# Fitting a nanobody to a Treponema phosphoesterase

The surface covered by this nanobody, on a phosphoesterase from Treponema sp., was made up of a short helical stretch, several strands, their neighbouring loops and the end of the target's chain. All structures here were computed, and every statement about binding rests on a prediction of the interface rather than a measurement.

Target sequence: MNTFKQNYLTNLIGTQEAVDSLANMEKARLLVVSDSHGNFNSLKTIVQEFGSECDGMIFCGDGIEDIARLVEIAESVPPVLGVVEGNNDPDTYPINDECIKVPLSCSLIAAGHNVFFTHGHRYSLYEGLDGMKEVASNIGCDAVLFGHTHVCFSALTSGNIFVLNPGSCSRPRQGQPSVFAILEVEKGKGYNDAVFYQVVPGERKTFVPELVIF

Starting nanobody: EVQLVESGGGLVQPGGSLRLSCAASGVTGRIIAAGWFRQAPGKGREFVATHLDYLGFVRTNYADSVKGRFTISRDNAGNSVYLQMNSLRAEDTAVYYCLFVALRPGSSPGVYKYWGQGTQVTVSS

Predicted structure:
């Protein structure tokens, strides 16, 4: 259940109680989705199947209009929702009778882990991950979640910065499936690999990121 | 226009070695992966080895059947991929295909996949 009320200080969508609960949990499950590009049905499928099991949801950009429609299934939406502006999104968007800010980057705390998320379009991704990792490190985050490339990926990288791209839930390329990720985090422990799923109604079908590339 | 040129195949005795090469030209995006796949007569295409370079994060993977015998590598520019095949067996007989995967440049997200035409490897006494 999400209230779809935005916090002015954090830009996170949900009650302050939900945000504090997520930060202090022993274990947290995050639904990580990106690049819906106007395909609300894919996003709805994901949230209906996984949303009530997750403590937070992070959307890595390029689909704010699809995110806004999640009010139609608000009971299935995780109690904390973070969103960022992709290259095809506006920087504000109406949800119900209120206009929310859609920041270029955001962070949240889940089970004591500071998680940085952005779309990635404002970075020189051709030159590697270091730009996003440097920003995350400078603000005390231990993870970088991003989108934009539509290519799913996860790994613990140098400097103990966990990196995750959930891929695109609606616009895969080169015959790849539509995908998203579940990230489980635990207080006082290092990151585990994310689990990727294909968007298949009524079915939980996992996906191995290297197969998406190949 | 993208072109892939495979070389290094041929006939070899069991226990012998071959080095496959694949050179890509005309790729405009950042290459994030390269690999080798093979197809024996009457069988489907199977994974052999991959070299991932996802925006500076590097990892190699091998099929269980070739671990310890085959080594994948890339040149410094990343436009060529190699497969060193040692201790060859009759079961390694196949057409070997290289694959390059590149990020699309600019605002066009996703990847392009480029397959080679294949080079024959035959292992027989």
């Amino acid at each position: 259940m999400n209230t779809f009320k935005q916090n002015y200080l954090t830009n996170l969508i949900g009650t302050q109680e939900a945000v504090d609960s997520l930060a202090n949990m022993e274990k947290a499950r995050l639904l990580v989705v990106s690049d819906s590009h106007g395909n609300f049905n894919s996003l709805k499928t994901i949230v209906q199947e996984f949303g009530s099991e997750c403590d937070g949801m992070i959307f890595c950009g390029d689909g704010i209009e699809d995110i806004a429609r999640l009010v139609e299934i608000a009971e299935s939406v995780p109690p904390v929702l973070g969103v960022v502006e992709g290259n095809n999104d506006p920087d504000t968007y109406p949800i119900n009778d209120e206009c929310i800010k859609v920041p270029l980057s955001c962070s949240l705390i889940a089970a004591g882990h500071n998680v940085f998320f952005t779309h990635g379009h404002r970075y020189s991704l051709y030159e590697g991950l270091d730009g996003m990792k440097e920003v995350a490190s400078n603000i005390g985050c231990d993870a970088v979640l991003f989108g934009h490339t539509h290519v799913c990926f996860s790994a613990l990288t140098s400097g103990n910065i966990f990196v995750l791209n959930p891929g695109s839930c609606s616009r895969p390329r080169q015959g790849q499936p539509s995908v998203f990720a579940i990230l489980e985090v635990e207080k006082g422990k290092g990151y585990n690999d994310a689990v990727f799923y294909q968007v298949v109604p009524g079915e939980r079908k996992t996906f191995v990121p290297e197969l998406v590339i190949f | 226009e993208v072109q892939l040129v495979e070389s290094g195949g041929g006939l070899v005795q069991p226990g012998g070695s071959l080095r496959l090469s694949c050179a890509a030209s005309g790729v405009t995006g950042r290459i994030i992966a390269a690999g080798w796949f093979r197809q024996a007569p009457g069988k489907g295409r199977e994974f052999v080895a991959t070299h991932l370079d996802y925006l500076g994060f590097v990892r190699t993977n091998y099929a269980d059947s070739v671990k310890g015998r085959f080594t994948i590598s890339r040149d410094n520019a990343g436009n060529s991929v190699y497969l060193q095949m040692n201790s060859l067996r009759a079961e390694d007989t196949a057409v070997y295909y290289c694959l390059f995967v590149a990020l699309r440049p600019g605002s066009s997200p996703g990847v392009y996949k480029y397959w080679g035409q294949g080079t024959q490897v035959t292992v027989s006494s």

Residues are numbered sequentially along each chain, without an antibody numbering scheme. In the starting model, the binder's CDR2 loop lay across the target's strands near Phe153, while CDR3 ran past target Tyr126 and Thr149. Several binder side chains surrounded the target's last residue, Phe214. Each trial was compared with the parent, meaning the best design up to that point.

## Trial 1: R59N

The swap R59N in CDR2 gave a poorer predicted binder. The binder's Arg59 had made no consistent contact with the target, and the asparagine variant could not be placed with confidence, so contacts did not explain the decline. The starting design remained the parent.

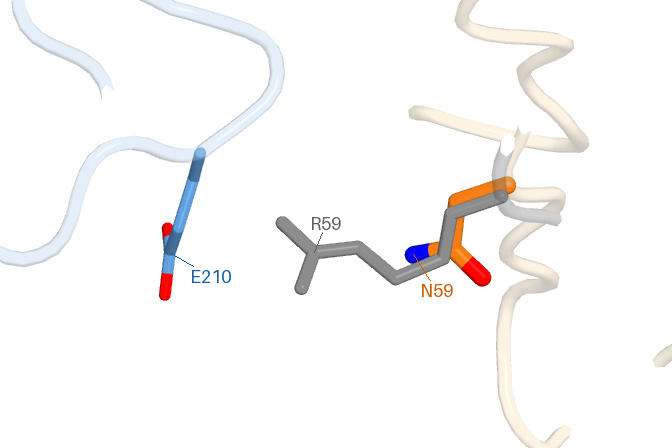
The R59N swap near target Glu210, with the old side chain in gray, the new one in orange and target residues in blue. Here and below, any dashes link polar atoms that lie close in one sampled model; the text counts only contacts that most of the models share.

## Trial 2: Y112D

With Y112D in CDR3, predicted affinity was higher. The binder's tyrosine had only grazed target Gln174, and the aspartate found no steady partner. Contacts therefore offered little explanation, although a negative charge may have suited a loop lying near target Arg173. Asp112 was carried forward.

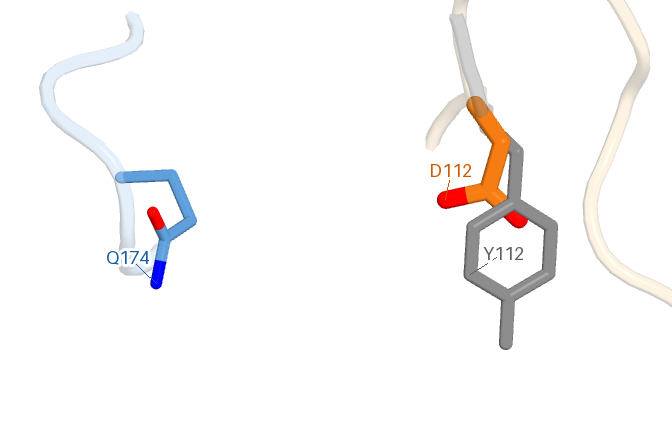
The Y112D swap, shown with target Gln174.

## Trial 3: Y54G

The CDR2 variant Y54G underperformed by a wide margin in silico. In the parent, Tyr54 rested against target Phe146, Val151 and Phe153, a hydrophobic patch well suited to an aromatic ring. With glycine, no reliable binding position emerged. Removing the side chain presumably left that patch uncovered and loosened the loop, and the swap was dropped.

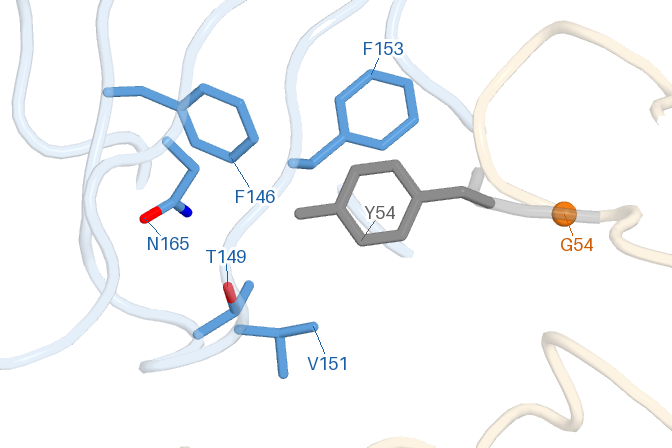
The Y54G variant laid onto the parent's pose, with target Phe146, Val151 and Phe153 among the residues drawn.

## Trial 4: F57K

Swapping in lysine, F57K, made a far poorer predicted binder. Phe57 of CDR2 had lain across target Phe153, Ala155 and Thr157, whereas the variant's placement was uncertain. A flexible, charged side chain was probably a bad substitute for a flat ring on this largely nonpolar surface. Phe57 was retained.

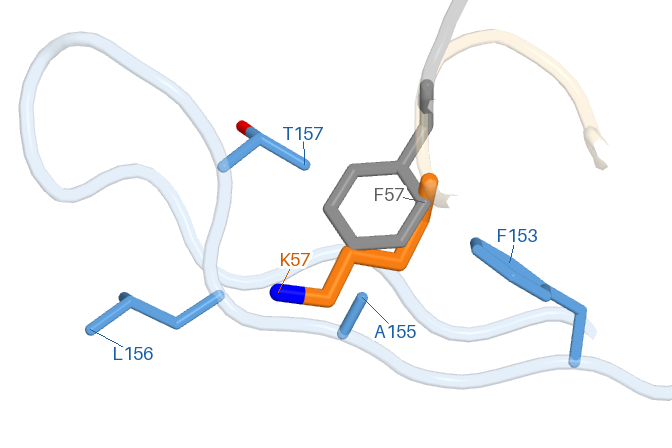
The F57K swap beside target Phe153, Ala155, Leu156 and Thr157.

## Trial 5: Y54D

Predicted affinity fell steeply with Y54D. The tyrosine's contacts with target Phe146, Val151 and Phe153 gave way to a complex that could not be modelled reliably. Aspartate is short and costly to strip of water, which likely made it ill suited to covering those residues. The parent was unchanged.

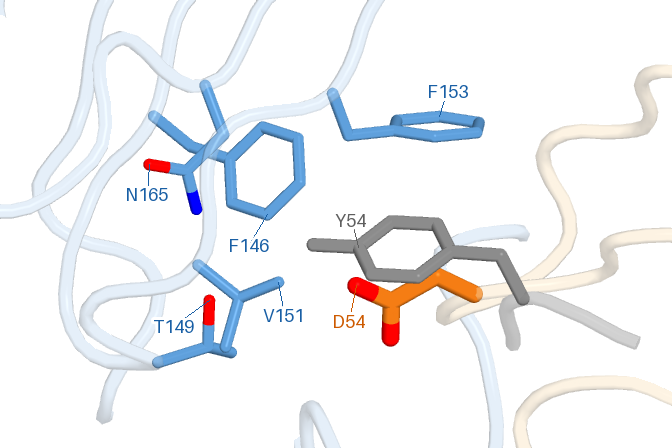
The Y54D swap, with target residues including Phe146, Val151 and Phe153.

## Trial 6: Y54L

Y54L also fared far worse than the parent in silico, and was discarded. Leucine kept a hydrophobic side chain where tyrosine had met target Phe146, Val151 and Phe153, yet it yielded no trustworthy pose. Together with the glycine and aspartate results, this suggested that the site needed the reach or flat shape of the ring as well as nonpolar character.

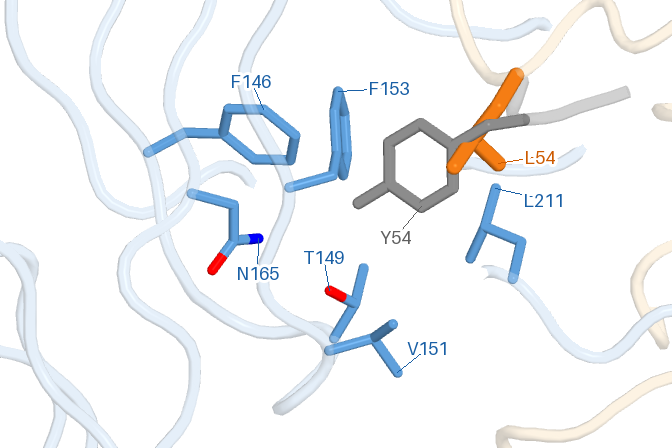
The Y54L swap, with Phe146, Val151 and Phe153 among the surrounding target residues.

## Trial 7: R59H and G110N

Pairing R59H in CDR2 with G110N in CDR3 produced a much poorer predicted binder. In this parent, Arg59 formed a salt bridge with target Glu210, and Gly110 made a backbone-to-backbone hydrogen bond with target Thr149. The variant had no dependable pose. Histidine is shorter than arginine and mostly uncharged, while asparagine might have crowded the close backbone approach. Either swap could have been responsible, and neither was kept.

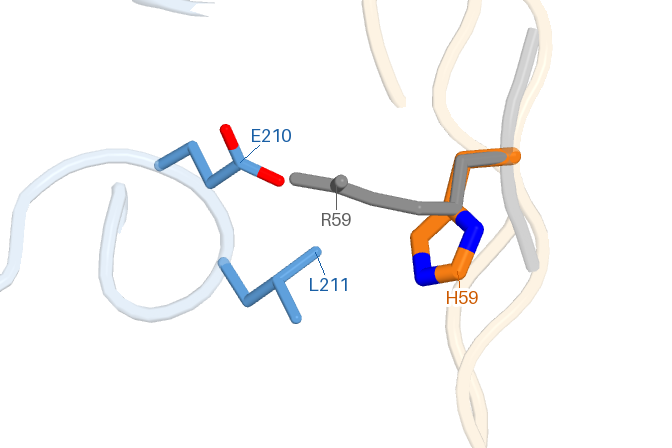
The R59H swap near target Glu210 and Leu211, with the variant laid onto the parent's pose.

## Trial 8: P105L

The CDR3 swap P105L strongly outperformed the parent in silico. Proline had only brushed target Tyr126. Leucine settled against both Tyr126 and Thr149 and made a backbone hydrogen bond to Tyr126. Its longer nonpolar side chain and the backbone NH that proline lacks could both have helped.

The wider interface shifted too. Binder Leu52, Pro109 and Val111 gained contacts with target Ile213, Thr149 and Val151, respectively. Losses included the backbone hydrogen bond from binder Arg104 to target Tyr126 and the contact between binder Val101 and target Phe214. This variant became the parent.

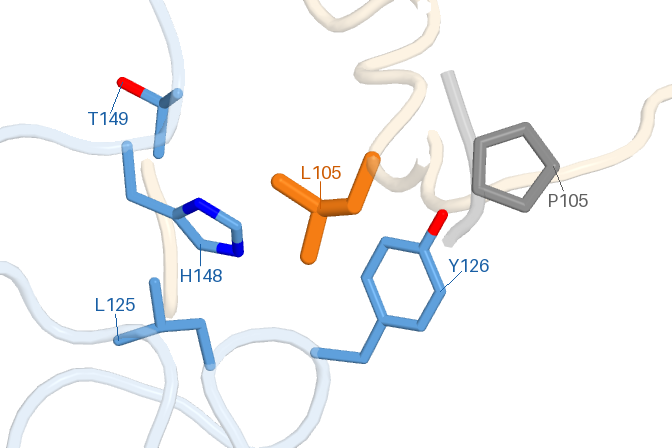
The P105L swap beside target Leu125, Tyr126, His148 and Thr149.

## Trial 9: L105S

Predicted affinity was lower after L105S. Serine held none of the leucine's contacts with target Tyr126 and Thr149. Despite some gains near the target's tail, binder Arg30 lost its hydrogen bond to the Tyr126 backbone, and binder Arg59 lost its salt bridge. Since serine also has a backbone NH, the leucine side chain itself appeared to matter. Leu105 stayed.

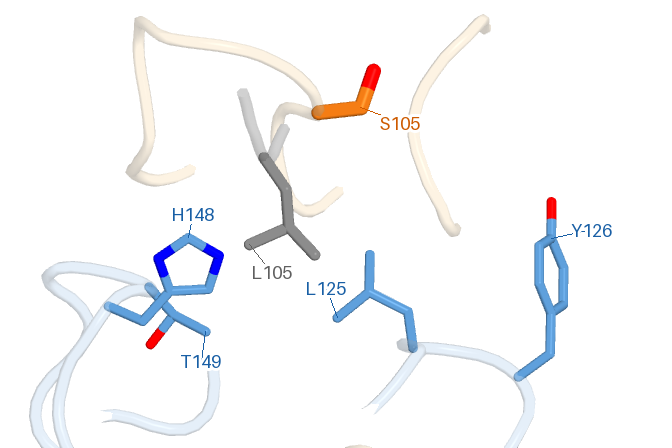
The L105S swap, with target Leu125, Tyr126, His148 and Thr149.

## Trial 10: L52I

L52I in CDR2 underperformed in silico and was not adopted. Leucine had leaned on target Ile213, whereas isoleucine touched Phe214 instead. The two side chains match in size and are both hydrophobic, so branching closer to the backbone probably spoiled the fit.

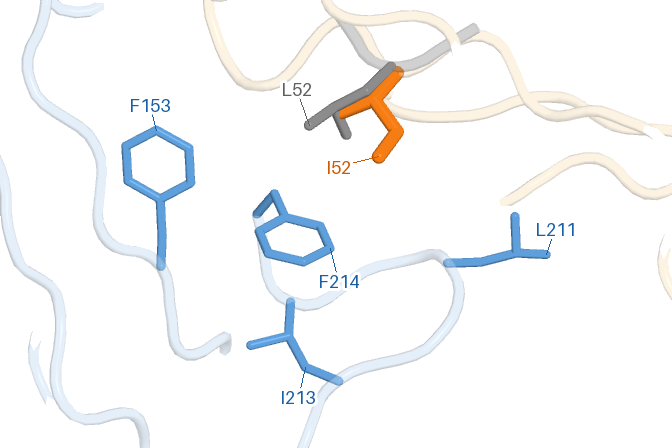
The L52I swap among target Phe153, Leu211, Ile213 and Phe214.

## Trial 11: Y54L

Repeated on the newer parent, Y54L again gave a far poorer predicted binder. Here the binder's tyrosine lay against target Phe146 and Phe153, and its replacement once more left the pose unresolved. The better-fitting CDR3 evidently could not compensate for the missing ring, so Tyr54 remained.

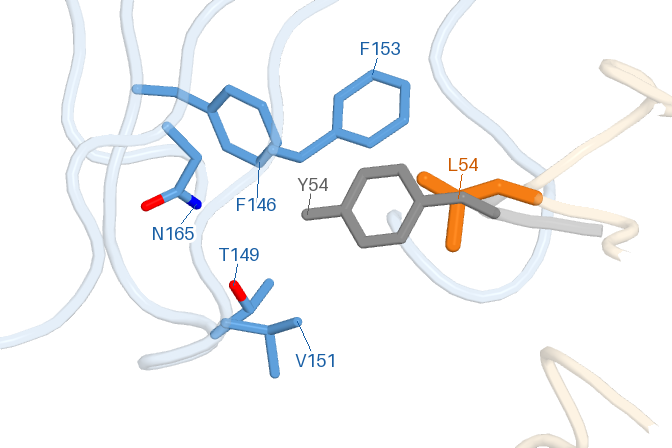
The Y54L variant laid onto the parent's pose, with target residues including Phe146 and Phe153.

## Trial 12: L52S

A large drop in predicted affinity followed L52S. Serine scarcely reached target Ile213, which leucine had covered. Binder Ala33 also lost touch with target Phe214, and the salt bridge to target Glu210 disappeared. A new hydrogen bond from binder Tyr54 to target Thr149 did not offset these losses. Alongside the isoleucine result, this suggested a need for both nonpolar bulk and the proper shape, and Leu52 was kept.

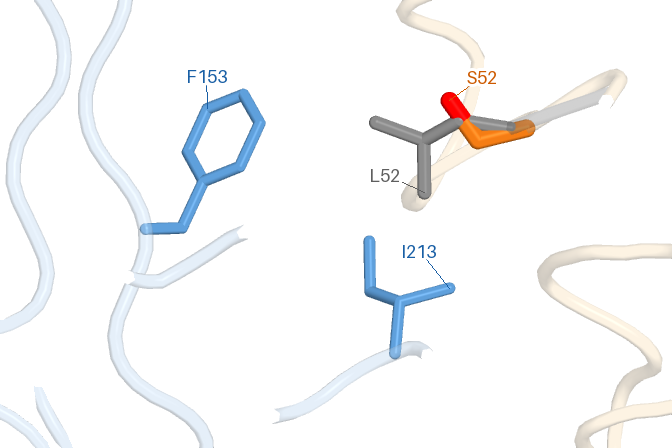
The L52S swap, shown with target Phe153 and Ile213.

## Trial 13: A33G and V101S

Together, A33G in CDR1 and V101S in CDR3 made a far better predicted binder. Alanine had pressed against target Phe214, while glycine only skimmed Ile213 and Phe214. Serine preserved valine's contact with target Ile213 and added a hydrogen bond to its backbone.

Binder Ile32 also gained target Ile213, Leu52 gained Phe214, and Tyr54 gained Leu129, although binder Lys113 lost a hydrogen bond to the Phe214 backbone. The smaller side chains may have let the target's tail sit deeper, but neither swap was tested alone. Both were carried forward.

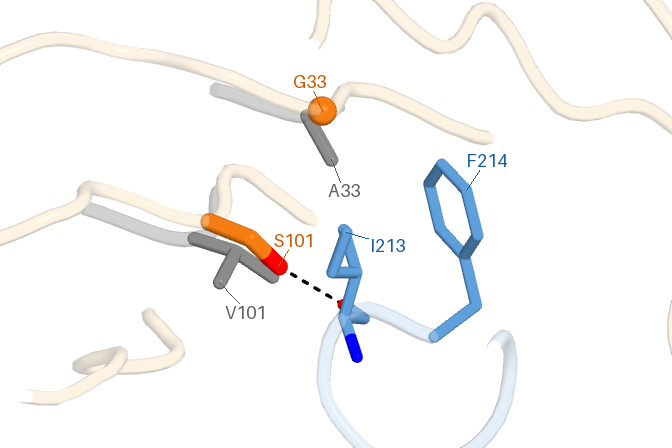
The A33G and V101S swaps beside target Ile213 and Phe214.

## Trial 14: R104I and V111D

The CDR3 pair R104I and V111D underperformed severely in silico. Isoleucine removed a positive charge from the vicinity of target Arg173 and made a backbone hydrogen bond to that residue. Aspartate, however, kept none of valine's contacts with target Val151, Val212 and Ile213, and the hydrogen bond from binder Ser101 to Ile213 vanished. Replacing a well-seated hydrophobic group with a charge was the likelier cause, though the swaps were not separated. Both were dropped.

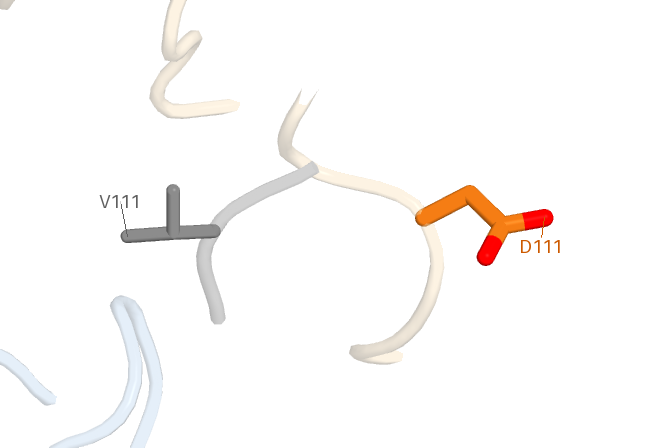
The V111D swap, with the old binder laid onto the new pose and no target residue close enough to be drawn.

## Trial 15: L103F

With L103F in CDR3, the design was a poorer predicted binder. Phenylalanine kept leucine's contacts with target Tyr126 and Thr149 and also reached Val151, but binder Val111 lost its hold on target Ile213. The larger ring may have nudged this neighbour aside, so that an added contact came at a net cost. Leu103 was retained.

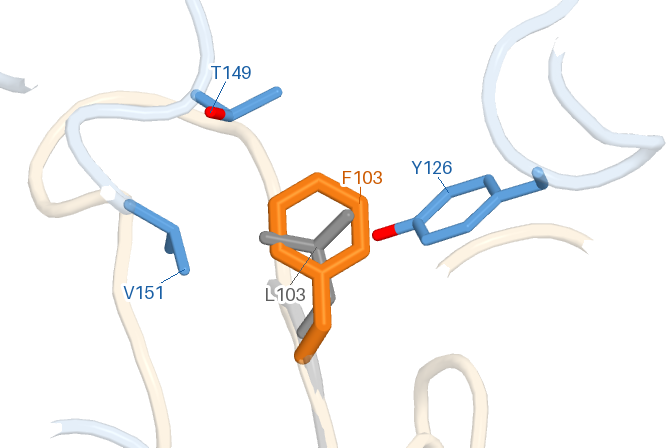
The L103F swap against target Tyr126, Thr149 and Val151.

## The resulting design

The best design overall came from trial 13 and carried A33G, V101S, P105L and Y112D. Its predicted affinity was far higher than that of the starting nanobody, and its interface was modelled with confidence. In this model, binder Asp112 formed a salt bridge with target Arg173, a contact absent when that swap was first made.

Final nanobody: EVQLVESGGGLVQPGGSLRLSCAASGVTGRIIGAGWFRQAPGKGREFVATHLDYLGFVRTNYADSVKGRFTISRDNAGNSVYLQMNSLRAEDTAVYYCLFSALRLGSSPGVDKYWGQGTQVTVSS

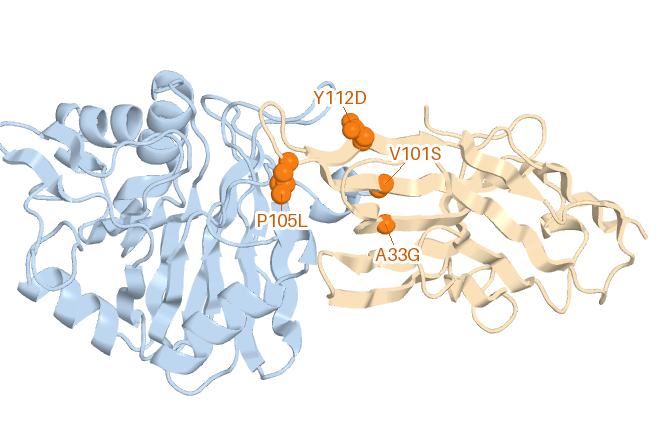
The whole final complex, with the target in pale blue, the binder in pale orange and the side chains that differ from the start as orange spheres.

## What this target wants from a binder

The predictions favored aromatic rings at binder positions 54 and 57, covering the target's strands around Phe146 and Phe153. They favored leucines at binder positions 103 and 105 against target Tyr126 and Thr149. Around the target's tail, the preferred arrangement combined hydrophobic binder residues Leu52 and Val111 with the small pair Gly33 and Ser101, the serine hydrogen bonding to the backbone of target Ile213.

The favored design also matched charges, with binder Arg59 opposite target Glu210 and binder Asp112 opposite target Arg173, and it kept binder Gly110 bonded to the backbone of target Thr149. The predictions argued against giving up either CDR2 ring, placing charged or small polar side chains on the hydrophobic patches, and assuming that one nonpolar residue could stand in for another, as the swaps at binder positions 52, 54 and 103 illustrated.